Interviewer: The target is the two-component-system connector protein YcgZ from Erwiniaceae: MRNNTAGNPEAVNSSVTRLIMTSTPTQQETLGEIVVEILSAGKTLNRKSLCMSLLARADRASSAEVEQHYQKLIGLLLR

The starting nanobody, numbered sequentially along the chain, is: QVQLVESGGGLVQAGGSLRLACIASGRAFAFFLMAWFRQAPGKEREFVAAISRIEGGTYYGESVKGRFTISRDNAKNTVYLQMNRLKPEDTAVYFCAAALFGEGKKIEEEEVDFWGQGTQVTVSS

Computed backbone of the complex, before any changes:
Amino acid sequence: MRNNTAGNPEAVNSSVTRLIMTSTPTQQETLGEIVVEILSAGKTLNRKSLCMSLLARADRASSAEVEQHYQKLIGLLLR
Amino acid sequence: QVQLVESGGGLVQAGGSLRLACIASGRAFAFFLMAWFRQAPGKEREFVAAISRIEGGTYYGESVKGRFTISRDNAKNTVYLQMNRLKPEDTAVYFCAAALFGEGKKIEEEEVDFWGQGTQVTVSS
């Protein structure tokens, strides 16, 4: 019943699981990525630059679930 | 990057009608406030009409109110301008415009995020 350390499913890195198991990132994870991206590019961080990044990501989304994730974030920023 | 492409311009006699269309690229058309602007030779670009993200919110410049109708079809990523009872003073290049943020009714030129290339409308007397 107890897993050994080498084969422990719970030791699988959550980053690897997210990449392999196709789980949608959280809103916080996506916004954090975009904030770092904008600041690293030397661009102004504001609601418009966040929305523009999300629009581009929505256009490239690989699935309807991922597209809806980005569109939901856009909707929050436009409130 | 959102691209806006206008069509439907042309030459029409006074009293006639013309329908402009503007097709937007991308999957997020429904999030944009959409507008038409126009620029006559030697004049500043002026606001013509705007439509909100949701149904029913339309706004018109005083000179076109009652003659022009803006509408949108989110399934086709298209905004339309129906122009009736056209006058020679309606002669201009008409521009499609998109904005993410606006103050509700009229869209100011400075609030526009994306512009189309324009389509010529010429109304002969």
């Amino acid at each position: 019943m107890r897993n050994n350390t080498a084969g422990n499913p719970e030791a699988v890195n959550s980053s690897v699981t997210r990449l392999i198991m196709t789980s949608t990132p959280t809103q916080q994870e996506t916004l954090g990525e975009i904030v770092v991206e904008i600041l690293s590019a030397g661009k102004t961080l504001n609601r418009k630059s966040l929305c523009m990044s999300l629009l581009a990501r929505a256009d490239r989304a690989s699935s309807a679930e991922v597209e809806q994730h980005y569109q939901k974030l856009i909707g929050l920023l436009l409130r | 990057q959102v691209q806006l492409v206008e069509s439907g311009g042309g030459l029409v006699q006074a009293g006639g009608s013309l329908r402009l269309a503007c097709i937007a690229s991308g999957r997020a058309f429904a999030f944009f406030l959409m507008a038409w602007f126009r620029q006559a030779p030697g004049k500043e670009r002026e606001f013509v009409a705007a439509i909100s993200r949701i149904e029913g919110g339309t706004y018109y410049g005083e000179s076109v109110k009652g003659r022009f109708t803006i509408s949108r079809d989110n399934a086709k990523n298209t905004v339309y301008l129906q122009m009736n009872r056209l006058k020679p003073e309606d002669t201009a290049v008409y521009f499609c415009a998109a904005a993410l943020f606006g103050e509700g009714k009229k869209i100011e030129e400075e609030e526009v995020d994306f512009w189309g290339q324009g389509t010529q409308v010429t109304v002969s007397s």

Designer: All structures and binding effects here are predictions, and none come from measurements.

Interviewer: Does binding rise after the binder replacements A28T/L33I?

Designer: Yes, it is predicted to rise. In CDR1, A28 only grazes target L55, while the larger threonine rests against it, plausibly adding nonpolar contact. Position 33 has no steady contact either way. Binder R27 loses a backbone hydrogen bond to target Q71, and binder D113 stops packing against target K48 but keeps their salt bridge. This pair becomes the reference.

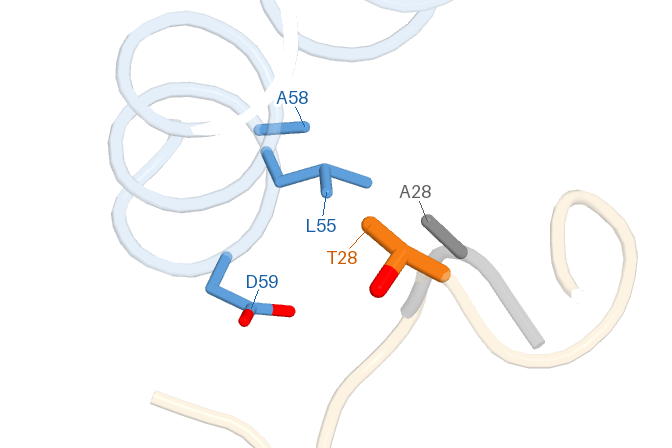
A28T beside target L55, A58 and D59, with the old side chain gray, the new one orange and target residues blue. Each close-up shows one of several predicted models, with close polar atoms joined by dashes; a bond that most other predictions lack is treated as absent in the text.

Interviewer: Would the binder do better or worse after G26H/D113W?

Designer: Far worse, with no reliable pose predicted. In the reference, G26 in CDR1 brushes target D59, while D113 in CDR3 pairs with target K48 and lies against M52. Tryptophan cannot form that salt bridge, and both replacements add bulk, so either could be responsible.

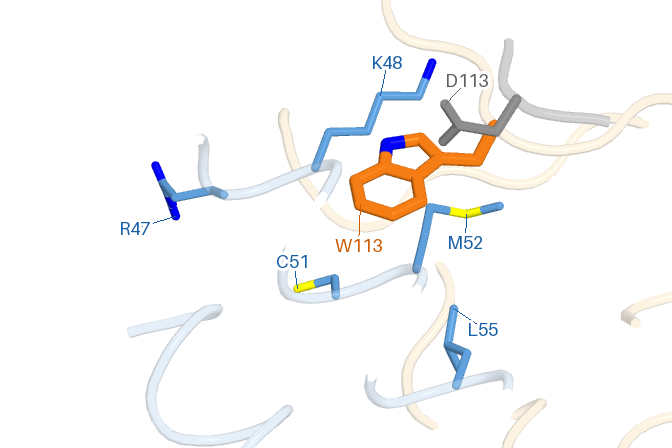
D113W near target R47, K48, C51, M52 and L55.

Interviewer: Does E55G/E110D enhance affinity over the reference?

Designer: No, predicted affinity is comparable. Binder positions 55 in CDR2 and 110 in CDR3 make no steady target contact before or after, which may explain the tolerance. The reference stays.

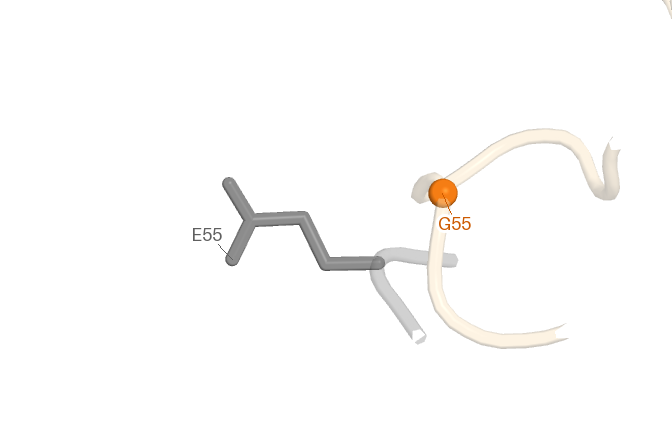
E55G, with no target residue close enough to draw.

Interviewer: Evaluate L100F/D113N: better binder, worse binder, or equivalent?

Designer: A much worse binder in the prediction, without a dependable pose. L100 in CDR3 normally nestles against target M52, L55 and L78. A rigid ring may fit that hydrophobic patch poorly, and asparagine removes the charge that pairs with target K48. The two effects cannot be separated.

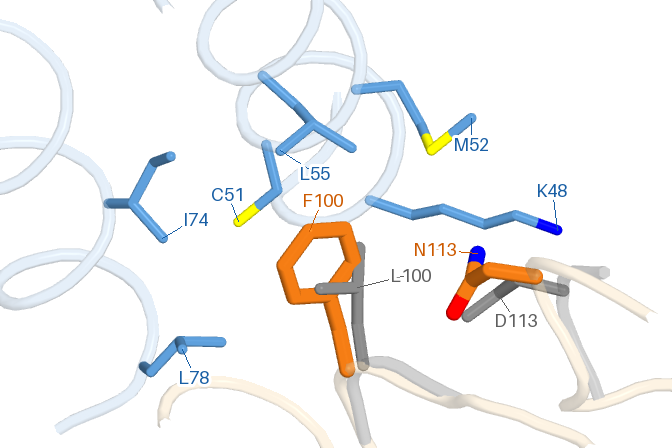
L100F/D113N near target K48, M52, L55 and L78.

Interviewer: How does T28N/F101Y fare against the reference?

Designer: It is predicted to fare far worse. N28 still touches target L55 and adds a hydrogen bond to Q71. In CDR3, Y101 keeps the phenylalanine's contacts with target R47, K48 and L78 and adds a hydrogen bond to the L77 backbone. The contacts do not explain the drop, though polar groups can cost more to strip of water than their bonds repay.

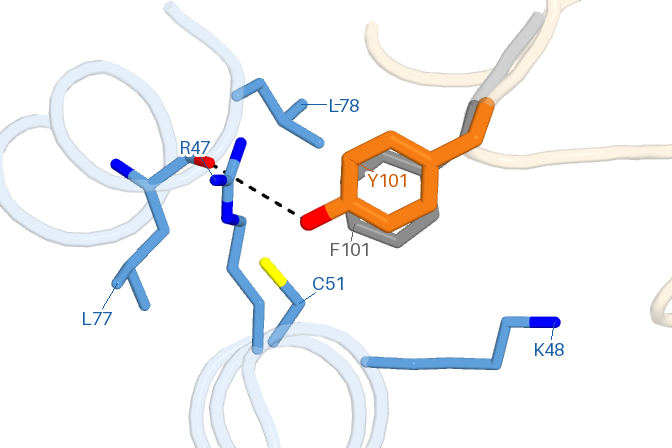
F101Y near target R47, K48, L77 and L78.

Interviewer: Does R53Y/F101L reduce the binder's hold?

Designer: Yes, the modelled hold is greatly reduced. In CDR2, Y53 touches target L78 as arginine does and adds a hydrogen bond to its backbone. L101 keeps the same partners, and binder R27 gains hydrogen bonds to target D59 and Q71. However, binder L100 loses target L78, and binder D113 loses target M52. I infer that the packing of CDR3 matters more than the extra bonds.

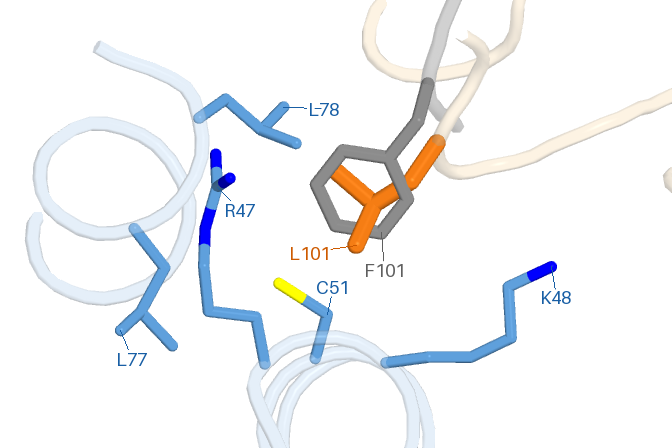
F101L near target R47, K48, L77 and L78.

Interviewer: Does binding rise after G26L/F114W?

Designer: No, predicted binding falls sharply. L26 makes no steady contact, and W114 in CDR3 lies against target M52 just as phenylalanine does. Binder R27 trades the hydrogen bond from its own backbone to target D59 for bonds to the backbones of A58 and D59. Losing glycine's flexibility may reshape CDR1, but the cause is unclear.

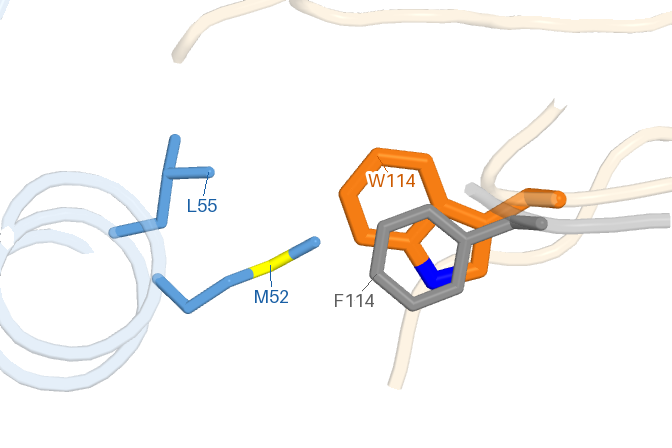
F114W beside target M52 and L55.

Interviewer: Better or worse after F101E/F114D?

Designer: Much worse, the prediction suggests. Of F101's target partners R47, K48 and L78, glutamate keeps only K48. D114 leaves target M52, and binder L100 loses target L78. Acids might seem suited to the nearby arginine and lysine, but no new salt bridge appears, and this surface apparently favors nonpolar cover.

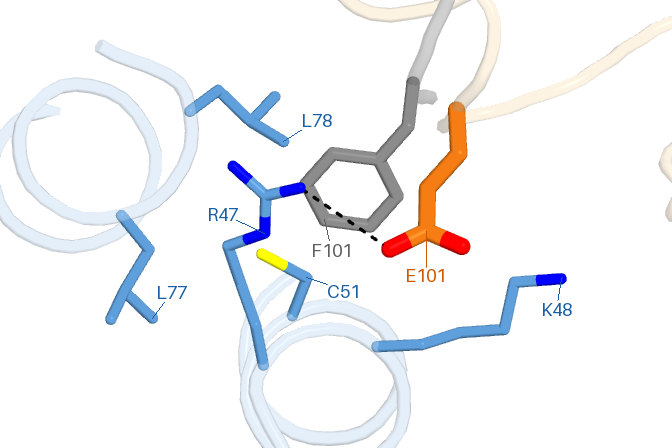
F101E near target R47, K48 and L78.

Interviewer: Does G26D/R27Y show enhanced affinity?

Designer: No, computed affinity is diminished. R27 in CDR1 normally forms a salt bridge with target E67, hydrogen-bonds to the A61 backbone, and both touches D59 and bonds to it through its own backbone. Tyrosine merely skims target E67 and Q71, while D26 puts a negative charge near target D59. Both changes seem ill suited to this acidic patch.

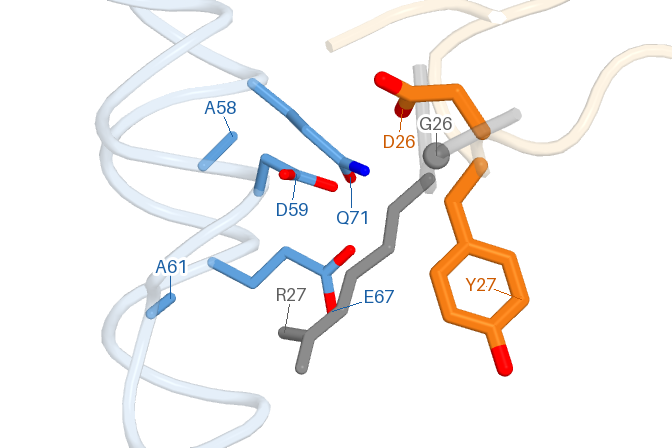
G26D/R27Y near target D59, A61, E67 and Q71.

Interviewer: Is F31G/L100I better, worse, or equivalent?

Designer: Far worse by prediction, and no convincing pose emerges. F31 in CDR1 covers target Q71, I74 and L78, and glycine removes that ring entirely. Isoleucine branches closer to the backbone than leucine, which may spoil the fit against target M52, L55 and L78. Either could undermine the hydrophobic center.

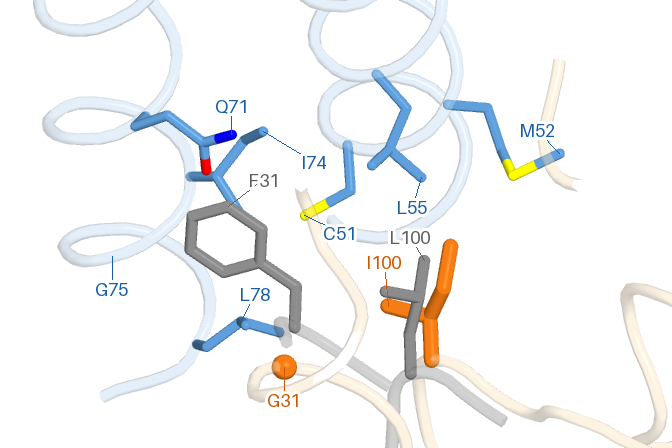
F31G/L100I near target M52, L55, Q71, I74 and L78.

Interviewer: How does A30K/E111D compare with the reference?

Designer: It is predicted to fare better. A30 in CDR1 has no steady contact, whereas the long lysine reaches target Q71 and donates a hydrogen bond. In CDR3, the shorter D111 gives up a faint contact with target K48. The new bond is a plausible reason, although neither replacement is tested alone. Both enter the reference.

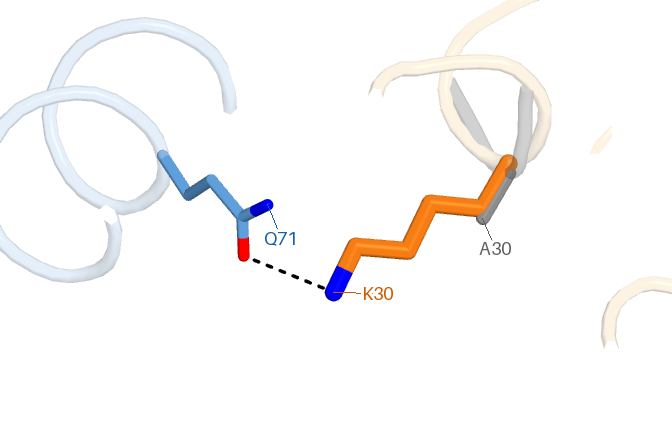
A30K beside target Q71.

Interviewer: Does F32Y/E108R weaken the hold?

Designer: Yes, the predicted hold weakens. F32 in CDR1 rests on target L55, but tyrosine hardly reaches it, and binder L100 loses target L78. Position 108 in CDR3 has no steady contact in either form. The added hydroxyl may shift the ring off the leucine.

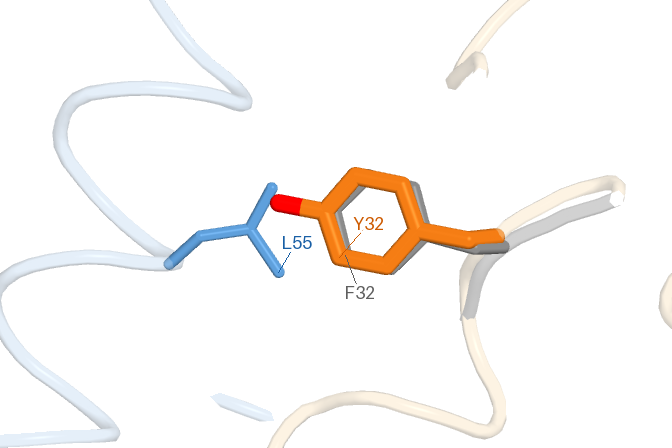
F32Y beside target L55.

Interviewer: Does binding rise with F32Y/E110S?

Designer: No, it is predicted to fall. Y32 again nearly loses target L55, while position 110 remains without steady contact. The same loss with two different partners points toward the tyrosine, though both partners also remove a negative charge.

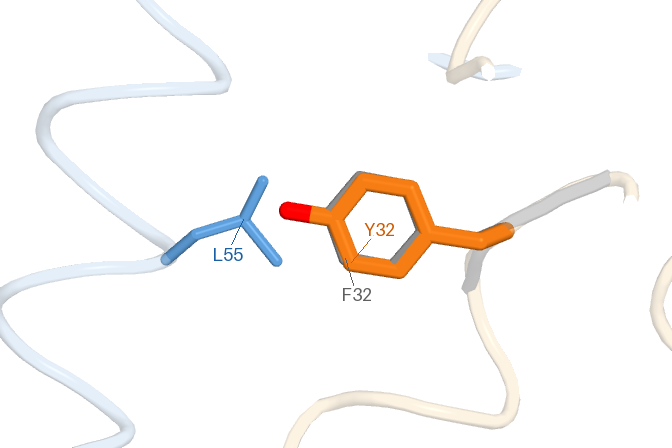
F32Y next to target L55.

Interviewer: Would R27F/D113W bind better or worse?

Designer: Far worse, with no trustworthy pose predicted. The pair removes the charges behind both salt bridges, binder R27 to target E67 and binder D113 to target K48. Every round that replaces D113 loses a reliable pose, which suggests it matters, though it never changes alone.

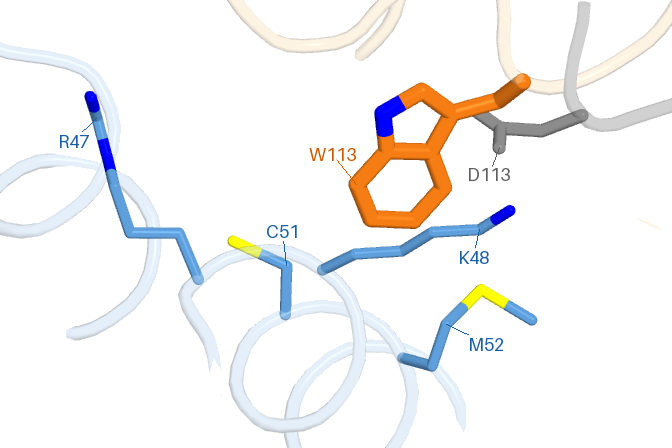
D113W near target R47, K48, C51 and M52.

Interviewer: Does R27G/F31Y enhance affinity?

Designer: No, predicted affinity is greatly diminished. G27 keeps only a trace of contact with target D59 and loses A61 and E67. Y31 retains target L55, Q71 and I74 and hydrogen-bonds to Q71, but loses L78. Binder K30 also loses its bond to target Q71, and binder L100 leaves target L78. One new bond seems poor compensation.

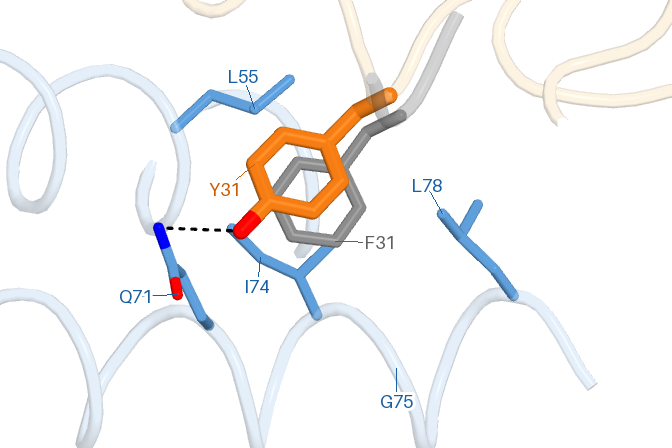
F31Y near target L55, Q71, I74 and L78.

Interviewer: Evaluate G26H/F31I: better, worse, or equivalent?

Designer: It is modelled as a much worse binder. H26 touches and hydrogen-bonds to target D59, but binder R27 loses its contacts with target D59 and A61, so histidine may be displacing it. The smaller I31 keeps target L55 and I74 but loses Q71 and L78, covering less than the ring does.

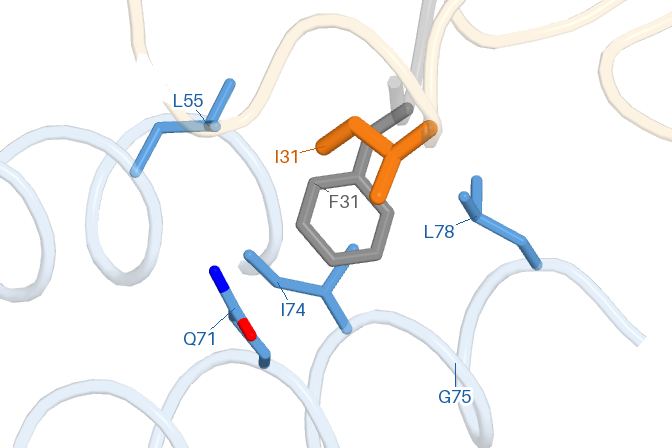
F31I near target L55, Q71, I74 and L78.

Interviewer: Which design is best overall?

Designer: The one carrying A28T/A30K/L33I/E111D. It is predicted to bind far better than the start, with moderate confidence in its interface. Its sequence is: QVQLVESGGGLVQAGGSLRLACIASGRTFKFFIMAWFRQAPGKEREFVAAISRIEGGTYYGESVKGRFTISRDNAKNTVYLQMNRLKPEDTAVYFCAAALFGEGKKIEEEDVDFWGQGTQVTVSS

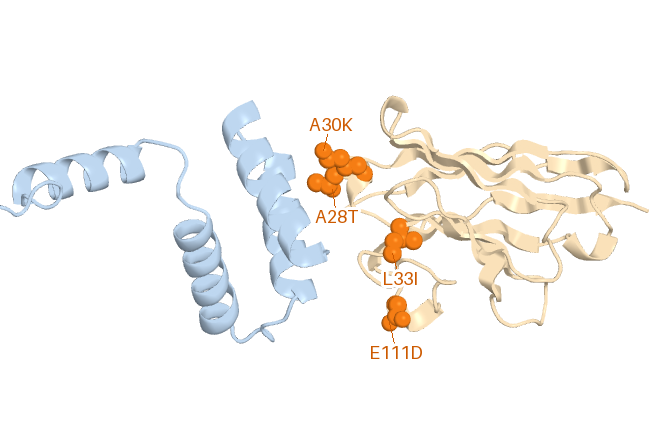
The final complex, with the target pale blue, the binder pale orange and the side chains that differ from the start as orange spheres.

Interviewer: What does this target want from a binder?

Designer: The predictions favor nonpolar cover over the target's helical patch of M52, L55, I74 and L78. The binder supplies it with leucine at 100 and phenylalanines at 31, 32, 101 and 114, helped by T28 on target L55 and R53 on target L78. Around that patch, they favor arginine at 27 for target E67, D59 and A61, aspartate at 113 for target K48, and lysine at 30 for target Q71, with glycine kept at 26.

They disfavor removing either salt bridge, placing an acid beside target D59, and resizing the central hydrophobic residues or making them polar, even when that adds a hydrogen bond. Both predicted gains come with new contacts from former alanines in CDR1, leaving the central side chains unchanged. Because replacements come in pairs, each single-position preference remains an inference.